Shaping an antibody against a helix-turn-helix regulator

The target is a helix-turn-helix transcriptional regulator from Alphaproteobacteria, or possibly one domain of it: MSLLASQCRAARALLAWSQDDLVGASKVTKSTIANFEAGKRNPYERTLDDLRAAFEAAGVEFIGAGTASPEGGAGVRLKGGA

The starting antibody Fv, with its heavy chain (HC) and light chain (LC) each numbered sequentially, is: VH: QVQLQESGPGLVKPSETLSLTCTVSGGSVSNGVYFWGWIRQPPGKGLEWIGSILARRRKFYNPSLKSRVTISVDTSKNQFSLKMNSMTAADTAVYYCARSEIVKRDSGSGKYGISIDYWGQGTLVTVSS VL: QSALTQPPSVSGAPGQRVAISCTGSSAYIGSRSSVHWYQQLPRTAPKLLIYGSDERPSGVPDRFSGSQSGTSASLVITGLQPEDEADYFCQSYVTSSQQTVFGTGTKVTVL

A model of the two together, with the target as the first chain:
Amino acid sequence: MSLLASQCRAARALLAWSQDDLVGASKVTKSTIANFEAGKRNPYERTLDDLRAAFEAAGVEFIGAGTASPEGGAGVRLKGGA
Amino acid sequence: QVQLQESGPGLVKPSETLSLTCTVSGGSVSNGVYFWGWIRQPPGKGLEWIGSILARRRKFYNPSLKSRVTISVDTSKNQFSLKMNSMTAADTAVYYCARSEIVKRDSGSGKYGISIDYWGQGTLVTVSS
Amino acid sequence: QSALTQPPSVSGAPGQRVAISCTGSSAYIGSRSSVHWYQQLPRTAPKLLIYGSDERPSGVPDRFSGSQSGTSASLVITGLQPEDEADYFCQSYVTSSQQTVFGTGTKVTVL
């Protein structure tokens, strides 16, 4: 499952994380994150997996288009209780 | 080098509220990538995670304790705190504060964990009348 | 709670090898989670011994090693020393419920 640049920006906002915080949590370089979020580059899927894993460890859930509702787009939310 | 130190009362009466504070030195509670948390250990028994706070706002609690636990941060004092209501004798334990971090295993694997890299020395809390 | 099960005790003579298992369901030890290990010397706080299933923090001797496979993890101590007599706890993180979970603990006795 791929990660969208908009989802990455939104996930950081949910956690109040800077791009530097995401570097610390994911070990993905600052330039890779900045270029990804600016729409200048789309990283390899391995790199997207590393970003997604850091957010998921912090309690973020990624929602694919159509999965929360047939007409809903891609999204991101904080994962609630059990 | 980060150091954590618990402070608070060693004796709490049944039904009262425990209030503990952890003072952080050599680092900042405002650092958003770390979890700041509490773990307890009844004498001679194992470890039980109580709860953690990430980025001063996202709180995670052990479901068995959630109804009576609150964790908070005071950035001006570089501290975080535990409040636990309705204490009973079963809550007698050594209470540890702790810092945890996200740990990635193998690039691209998606495998991760949250490990506790710094522990306080612990403070014994006895619940007795 | 039996989420992560460890043997209550293991023992060995100085110089020998001991192994401590940590087992749970896939919710606790699975393909996307790491297991960490803590050493607790008598009357002290625990300290991180192994993280990320098999990584040692600076200052931890290489006679301590960790591994993880399936729903099981293992801590191995080779060249057992008297100072290794302690309690050892495994720990994982449950992504579905955002919970930190400890194993039941293992007392290592050096004979």
């Amino acid at each position: 499952m791929s990660l969208l640049a908009s989802q990455c920006r939104a996930a950081r906002a949910l956690l109040a994380w800077s791009q530097d915080d995401l570097v610390g949590a994911s070990k993905v370089t600052k330039s890779t994150i900045a270029n990804f979020e600016a729409g200048k580059r789309n990283p390899y899927e391995r790199t997207l997996d590393d970003l997604r894993a850091a957010f998921e460890a912090a309690g973020v859930e990624f929602i694919g288009a159509g999965t929360a509702s047939p007409e809903g787009g891609a999204g991101v939310r904080l994962k609630g209780g059990a | 080098q980060v150091q954590l130190q618990e402070s608070g009362p060693g004796l709490v009466k049944p039904s009262e509220t425990l209030s503990l504070t952890c003072t952080v030195s050599g680092g900042s509670v405002s650092n958003g990538v770390y979890f700041w948390g509490w773990i307890r250990q009844p004498p001679g028994k194992g470890l039980e995670w109580i709860g953690s706070i990430l980025a001063r706002r996202r709180k995670f609690y052990n479901p068995s304790l959630k109804s009576r636990v609150t964790i908070s941060v005071d950035t001006s004092k570089n501290q975080f705190s535990l409040k636990m209501n309705s204490m009973t004798a079963a809550d007698t334990a050594v209470y540890y504060c702790a810092r945890s971090e996200i740990v990635k295993r193998d690039s691209g694997s998606g495998k991760y964990g949250i490990s506790i890299d710094y522990w306080g020395q612990g403070t014994l809390v006895t619940v007795s009348s | 709670q039996s989420a992560l099960t460890q043997p209550p005790s293991v023992s060995g003579a100085p110089g020998q090898r001991v192994a401590i298992s940590c087992t749970g369901s896939s919710a606790y030890i699975g393909s996307r989670s790491s297991v960490h290990w803590y050493q607790q010397l008598p009357r002290t706080a625990p300290k991180l011994l192994i993280y990320g299933s098999d990584e040692r923090p600076s200052g931890v001797p290489d006679r301590f090693s960790g591994s993880q496979s399936g729903t099981s993890a293992s801590l191995v101590i080779t060249g057992l020393q008297p100072e290794d007599e302690a309690d050892y706890f495994c720990q994982s993180y449950v992504t579905s419920s955002q919970q930190t979970v400890f194993g039941t603990g293992t007392k290592v006795t050096v004979l």

Nothing here comes from a binding measurement; every structure and outcome is a prediction.

Trial 1 combines HC Phe35Tyr/LC Gln98Ser and gives a large predicted loss. HC Phe35, in CDR-H1, only brushes target Ala57 and Ala58 at the end of a helix, and LC Gln98, in CDR-L3, lies loosely over the same stretch. One replacement adds a hydroxyl and the other shortens a polar side chain. The variant has no reliable pose, so we cannot say which does the harm.

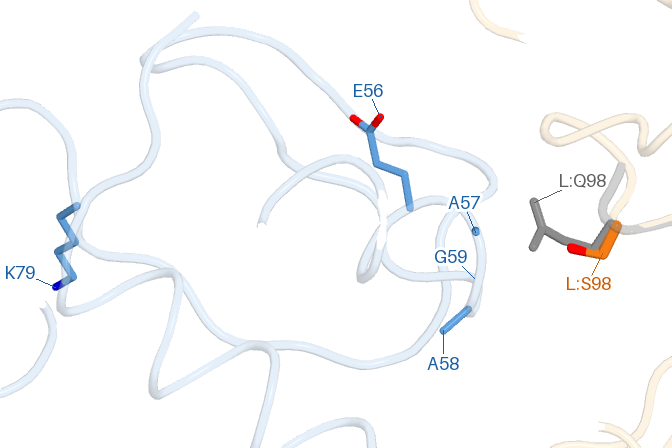
LC Gln98Ser by target Glu56 to Gly59 and Lys79, with the old side chain gray, the new one orange and the target blue. The close-ups each come from a single predicted structure, whose polar contacts are dashed; a bond that most other predictions lack is treated as absent in the text.

Trial 2, HC Phe35Tyr/Leu54Thr, is predicted to be strongly damaging. HC Leu54, in CDR-H2, rests against target Ala58, a nonpolar contact that the smaller, more polar threonine may struggle to keep. Again the model cannot place the antibody with confidence.

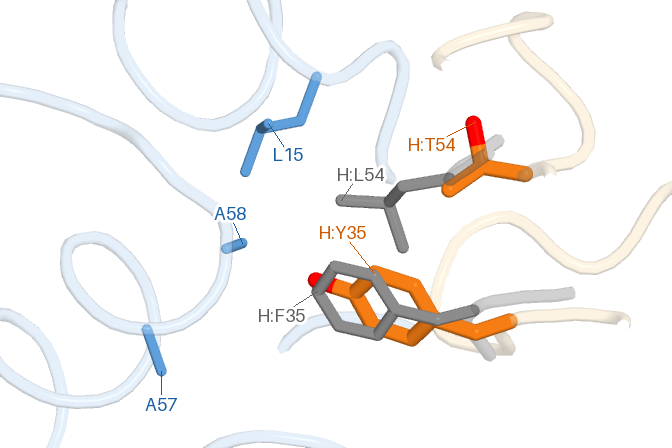
HC Phe35Tyr/Leu54Thr with target Leu15, Ala57 and Ala58.

In trial 3, HC Phe60Tyr/LC Gln98Tyr is predicted to be deleterious. HC Phe60, in CDR-H2, grazes target Ala58, whereas the tyrosine hydrogen-bonds to its backbone. LC Tyr98 settles against target Gly59. Meanwhile, LC Thr95 loses its backbone hydrogen bond to target Lys79, so fitting the larger side chains may cost more than their contacts return.

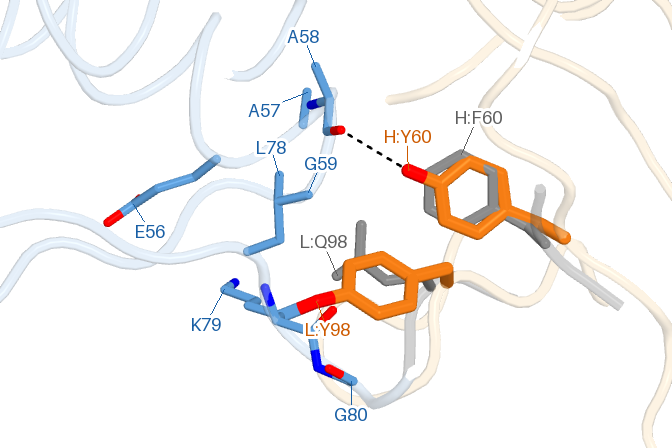
HC Phe60Tyr/LC Gln98Tyr by target Glu56 to Gly59 and Leu78 to Gly80.

Trial 4 makes HC Phe35Tyr/Arg58Tyr, and the predicted loss is large. HC Arg58, in CDR-H2, lies against target Leu78 and hydrogen-bonds to the backbone of Lys79, which a rigid ring may be unable to imitate. No dependable pose emerges. The tyrosine at HC 35 is a recurring suspect in these failures, though it has not been tried alone.

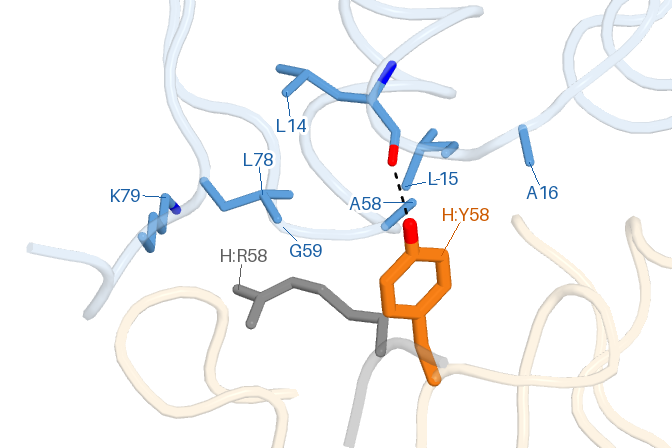
HC Arg58Tyr with target Leu14 to Ala16, Ala58, Gly59, Leu78 and Lys79.

For trial 5, HC Phe60Tyr/Ile102Tyr/Tyr112Ser is predicted to be damaging. In CDR-H3, Ile102 touches target Ala57, while Tyr112 covers Ala53, Glu56 and Ala57. Small alanines leave a helix face open to close nonpolar packing, and enlarging one partner while shrinking the other could spoil that fit. The pose is too uncertain to check this.

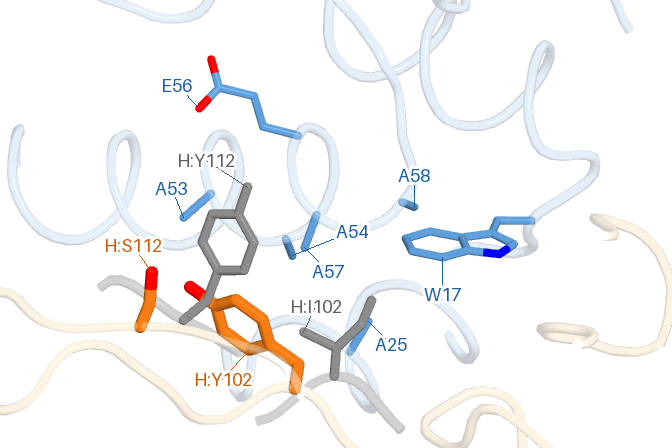
HC Ile102Tyr/Tyr112Ser with target Trp17, Ala25, Ala53, Ala54 and Glu56 to Ala58.

Trial 6 introduces HC Gly32Pro/Ala55Asn/Ser109Pro, for a large predicted gain. In CDR-H1, Pro32 keeps the glycine's backbone hydrogen bond to target Trp17 and adds packing against Trp17 and Asp21. In CDR-H2, Asn55 hydrogen-bonds to the backbone of target Leu15, which the alanine only skimmed. Position 109, in CDR-H3, makes no lasting contact before or after, although proline may stiffen the loop. HC Tyr112 also leaves target Ala57 and forms hydrogen bonds to Asp49 and Asp50. We cannot divide the credit, and all three replacements go forward in the best design so far.

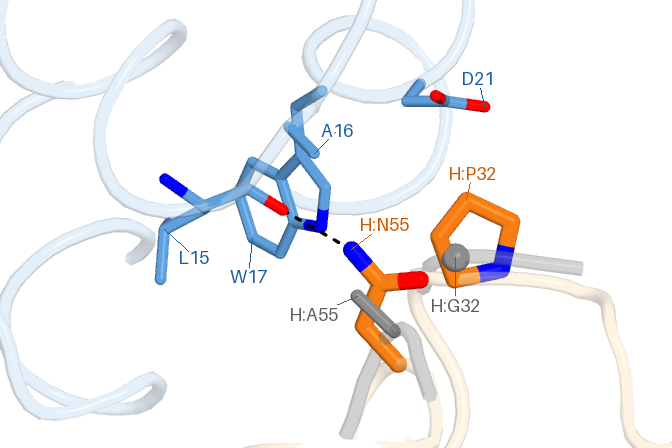
HC Gly32Pro/Ala55Asn with target Leu15, Ala16, Trp17 and Asp21.

Trial 7, HC Val33Arg/Gly110Asp, is predicted to be highly deleterious against this new baseline. HC Val33, in CDR-H1, nestles against target Trp17, Asp21 and Ala25. Arginine touches Asp21 and Gly24, but gives up the other nonpolar contacts without forming a salt bridge. HC Asp110, like the glycine, finds no steady partner. HC Tyr112 also loses target Asp49, and HC Ile114 loses Ala57. A long charged side chain probably suits the patch by Trp17 poorly.

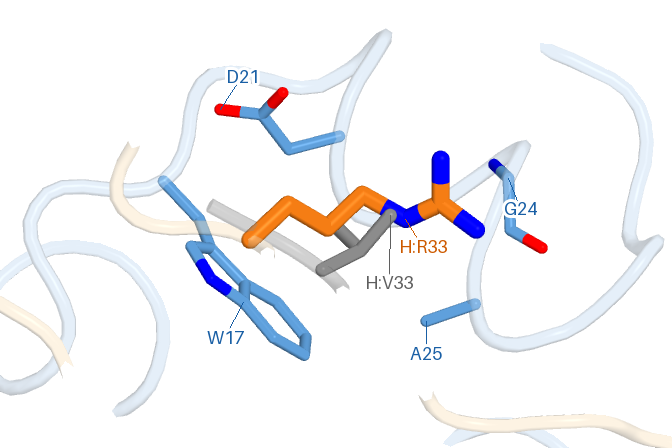
HC Val33Arg with target Trp17, Asp21, Gly24 and Ala25.

In trial 8, HC Phe60Asn/Glu101Ser/LC Arg32Trp is predicted to be neutral, and the best design so far stands. HC 60 gives up only a faint contact, and HC 101 has no steady one either way. LC Arg32, in CDR-L1, now forms a salt bridge with target Asp49, which tryptophan trades for packing against Ala53. HC Tyr112 lets go of Asp49 too, suggesting that contacts with this aspartate can be replaced.

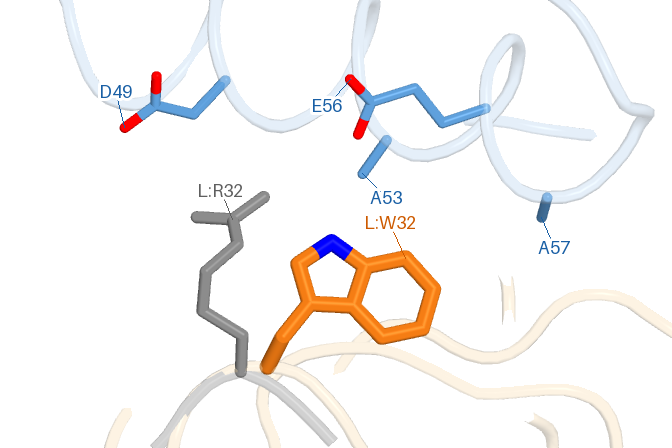
LC Arg32Trp with target Asp49, Ala53, Glu56 and Ala57.

Trial 9 brings HC Val33Leu/Phe60Thr/Gly110Arg, which is predicted to be tolerated but offers no gain and is not kept. HC Leu33 loses target Trp17, keeps Asp21 and Ala25, and adds Gly24. HC Thr60 makes no steady contact. HC Arg110 forms a salt bridge with target Asp50 but comes close to the like charge of Arg46, and HC Tyr112 again releases Asp49. The gains and costs may simply cancel.

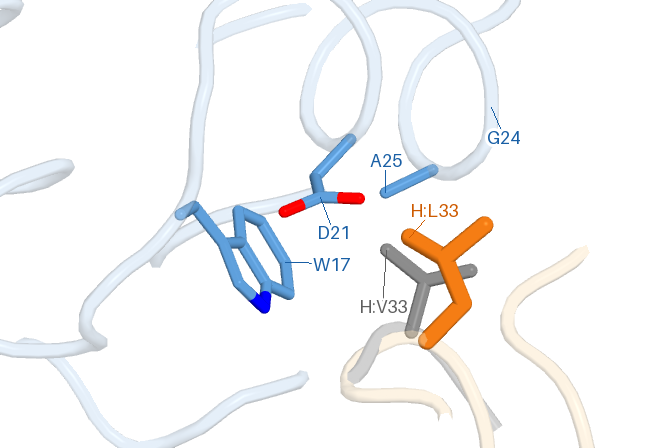
HC Val33Leu with target Trp17, Asp21, Gly24 and Ala25.

With trial 10, HC Ile102Leu/Lys104Glu/Pro109Ile, comes a large predicted loss. HC Lys104, in CDR-H3, forms a salt bridge with target Asp50, so glutamate would turn attraction into repulsion. Leucine also reshapes the side chain facing target Ala54 and Ala57, and any stiffening from the proline is gone. Charge reversal is a plausible cause, but there is no trustworthy pose to confirm it.

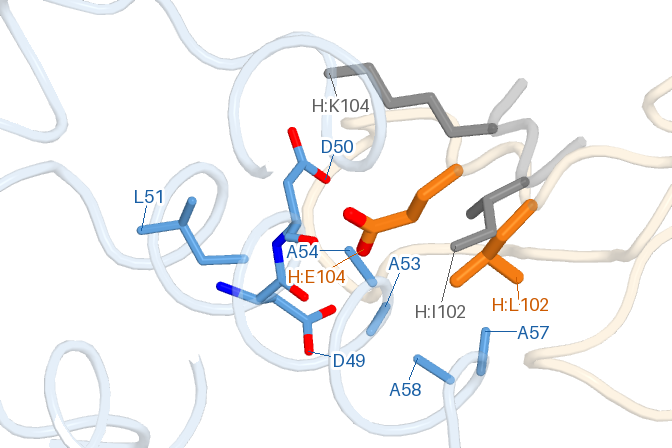
HC Ile102Leu/Lys104Glu laid onto the earlier design's pose, with target Asp49 to Leu51, Ala53, Ala54, Ala57 and Ala58.

Trial 11, HC Phe35Arg/Asn55Gly/Phe60Tyr, is predicted to be severely damaging. HC Arg35 and Tyr60 turn light touches into hydrogen bonds with the backbone of target Ala57 and Ala58, respectively. But HC Gly55 has no side chain to bond with target Leu15, and HC Ile114 loses Ala57. New hydrogen bonds need not pay for the contacts lost, especially if a charge has to shed water to make one.

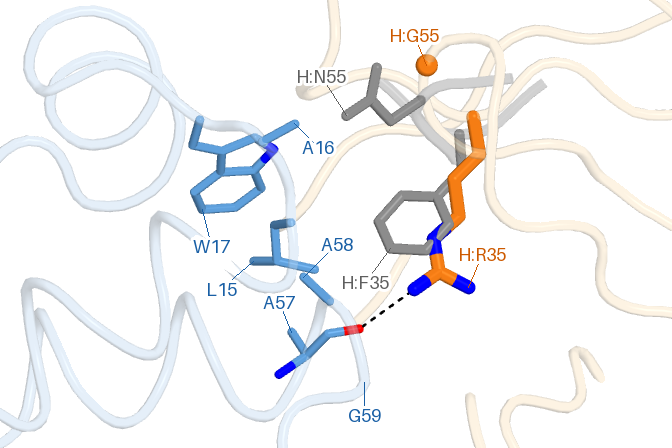
HC Phe35Arg/Asn55Gly with target Leu15 to Trp17 and Ala57 to Gly59.

In trial 12, HC Ile102Val/Tyr112Trp gives a large predicted loss. HC Val102 leaves target Ala54 and Ala57 for Ala25. HC Trp112 covers target Ala53 and Ala57 but lacks the tyrosine's hydrogen bonds to Asp49 and Asp50. Extra bonds from HC Lys104 to the backbone of target Ser26 and Lys27, and a salt bridge from LC Arg32 to target Glu56, apparently do not compensate.

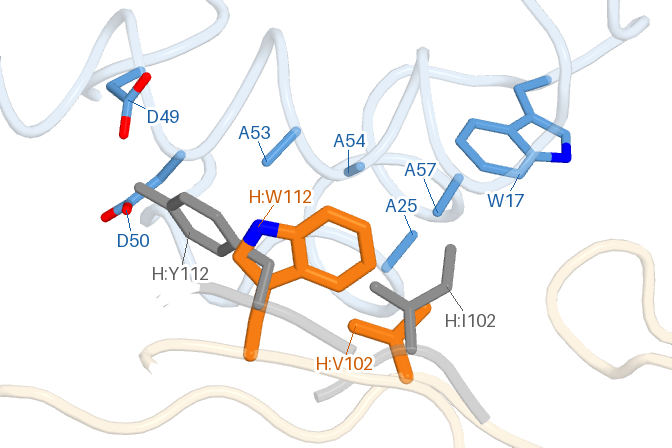
HC Ile102Val/Tyr112Trp with target Trp17, Ala25, Asp49, Asp50, Ala53, Ala54 and Ala57.

Trial 13 joins HC Asn55Lys/Tyr112Leu/LC Gln98Asn and is predicted to be strongly deleterious. HC Lys55 merely brushes target Leu15 and Ala16, without the asparagine's hydrogen bond. HC Leu112 reaches target Ala53 and Ala57 but offers the aspartates no polar group. LC Asn98 exchanges the glutamine's packing against target Gly59 for hydrogen bonds to the backbone of Glu56 and Ala57. The missing HC bonds seem the likelier source of the loss.

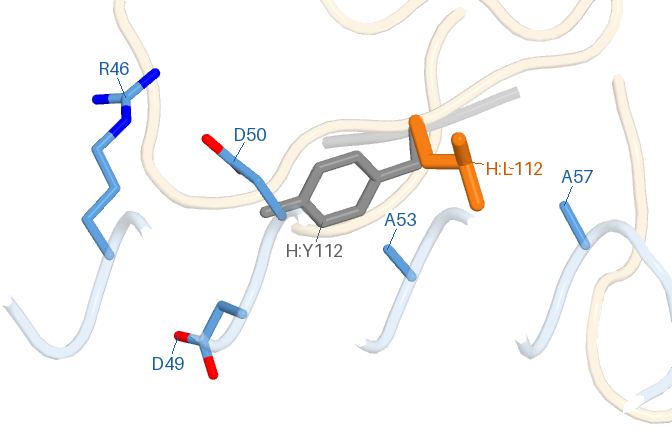
HC Tyr112Leu with target Arg46, Asp49, Asp50, Ala53 and Ala57.

For trial 14, HC Ile102Val/Tyr112Leu, the predicted loss is again large. The shorter HC Val102 keeps target Ala57 but not Ala54. HC Leu112 meets target Ala53 and Ala54, leaving Asp49 and Asp50, and LC Arg32 loses its salt bridge to Asp49. Nonpolar contact with the alanines seems a poor substitute for also engaging the acidic part of this helix.

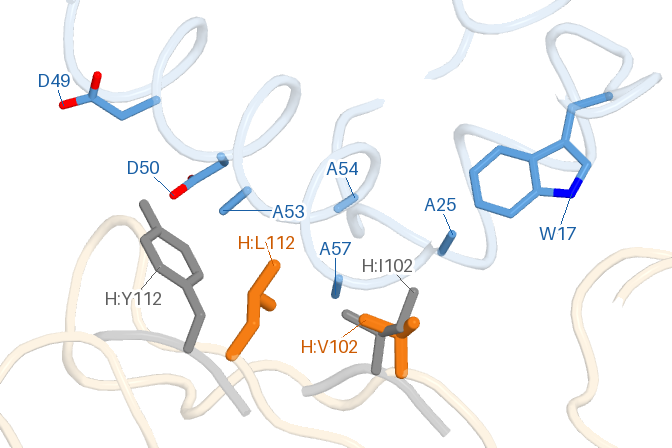
HC Ile102Val/Tyr112Leu with target Trp17, Ala25, Asp49, Asp50, Ala53, Ala54 and Ala57.

Trial 15, HC Pro32Leu/Asn55Leu/LC Thr95Met, is predicted to be damaging. HC Leu32 holds on to target Trp17, backbone hydrogen bond included, but loses Asp21. HC Leu55 is close to asparagine in size, yet its side chain cannot hydrogen-bond to target Leu15. LC Met95, in CDR-L3, extends the threonine's contact with target Glu56 to Ala53 and Ala57. That wider coverage, with some new contacts elsewhere, appears not to cover the losses.

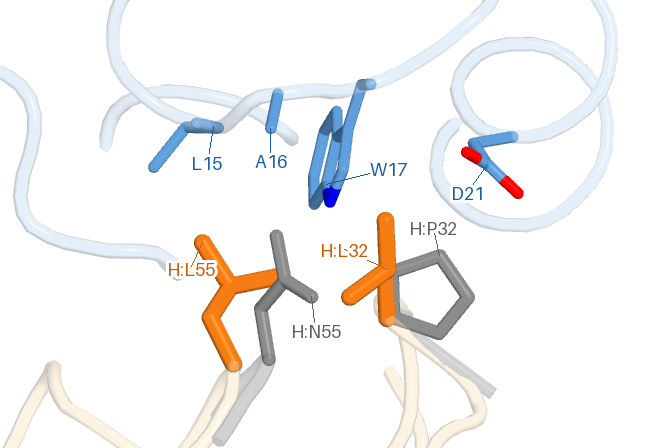
HC Pro32Leu/Asn55Leu with target Leu15, Ala16, Trp17 and Asp21.

In trial 16, HC Leu54Tyr/Phe60Trp/Gly110Asn is predicted to be highly damaging. HC Leu54 and Phe60 both face target Ala58, and enlarging them together may crowd the end of that helix. HC Gly110 has no steady contact to lose. Crowding remains a guess, since the variant cannot be positioned reliably.

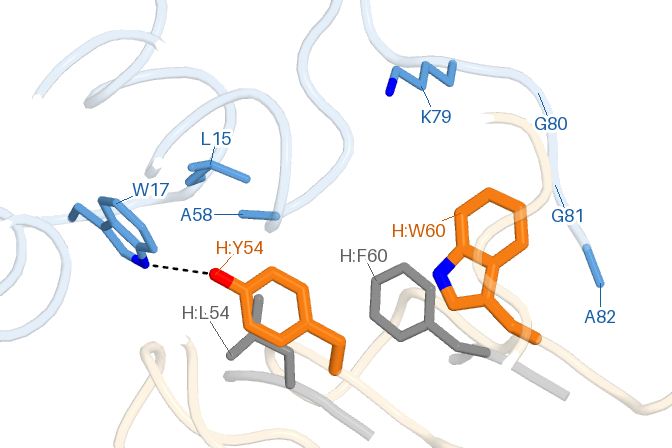
HC Leu54Tyr/Phe60Trp with target Leu15, Trp17, Ala58 and Lys79 to Ala82.

Trial 17 makes HC Asn55Gln/Tyr112Phe, and these conservative replacements bring a large predicted loss. HC Gln55 keeps the amide but, one carbon longer, misses the bond to target Leu15. HC Phe112 still lies against target Asp50 and Ala53, but without a hydroxyl it bonds to neither aspartate. HC Val33 also loses target Ala25, and LC Gln98 loses Gly59. Precisely placed polar groups seem to matter, though we cannot separate the two effects.

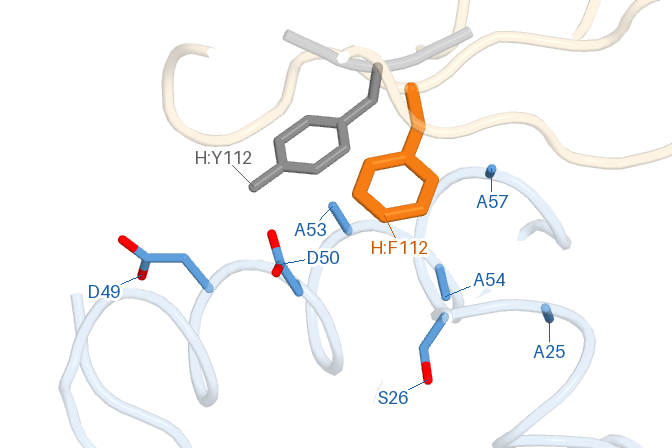
HC Tyr112Phe with target Ala25, Ser26, Asp49, Asp50, Ala53, Ala54 and Ala57.

Trial 18, HC Val33Ile/LC Gln98Asn, is predicted to be beneficial. HC Ile33 keeps the valine's branching and its contacts with target Trp17, Asp21 and Ala25, while reaching Gly24 as well. LC Asn98 again hydrogen-bonds to the backbone of target Glu56 and Ala57, where the end of a helix typically leaves carbonyls free, and HC Phe60 closes in on Gly59. Unlike in trial 13, HC Asn55 and Tyr112 are intact. Either replacement may contribute, and both are kept.

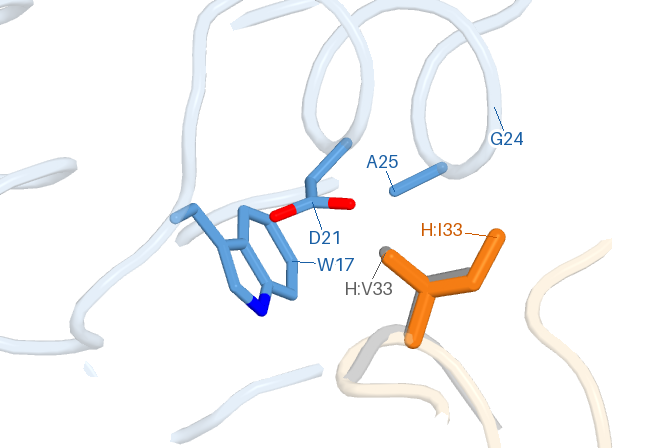
HC Val33Ile with target Trp17, Asp21, Gly24 and Ala25.

That makes it the best design overall, with a confidently modelled interface and a large predicted gain over the start. It carries HC Gly32Pro/Val33Ile/Ala55Asn/Ser109Pro/LC Gln98Asn.

Its sequence is: VH: QVQLQESGPGLVKPSETLSLTCTVSGGSVSNPIYFWGWIRQPPGKGLEWIGSILNRRRKFYNPSLKSRVTISVDTSKNQFSLKMNSMTAADTAVYYCARSEIVKRDSGPGKYGISIDYWGQGTLVTVSS VL: QSALTQPPSVSGAPGQRVAISCTGSSAYIGSRSSVHWYQQLPRTAPKLLIYGSDERPSGVPDRFSGSQSGTSASLVITGLQPEDEADYFCQSYVTSSNQTVFGTGTKVTVL

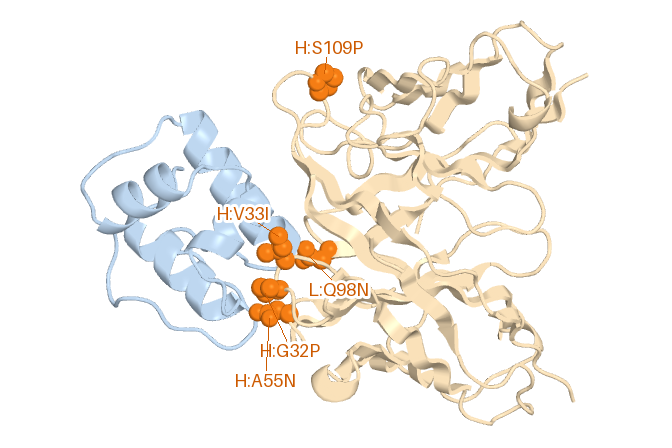
The whole final complex, with the target pale blue, the antibody pale orange and side chains that differ from the start as orange spheres.

So what does this target want? Bearing in mind that the replacements always came in groups, the predictions favor compact nonpolar side chains over target Trp17, Asp21, Gly24 and Ala25, with proline at HC 32 and isoleucine at HC 33. They also favor short amides aimed at exposed backbone: asparagine at HC 55 for target Leu15, and at LC 98 for target Glu56 and Ala57.

On the target's acidic and alanine-rich helix, they favor HC Tyr112, whose ring packs while its hydroxyl bonds, and HC Lys104 opposite Asp50. HC Ile102, Ile114 and Leu54, with LC Tyr93, cover target Ala57 and Ala58. There appears to be more freedom at LC 32 and HC 101, and for smaller residues at HC 60.

The predictions argue against replacing HC Asn55 or Tyr112, even with close relatives, against an acid facing target Asp50, and against arginine at HC 33. They also discourage extra bulk or charge at HC 35, 54 and 60, around the end of the helix, even when it brings a new hydrogen bond.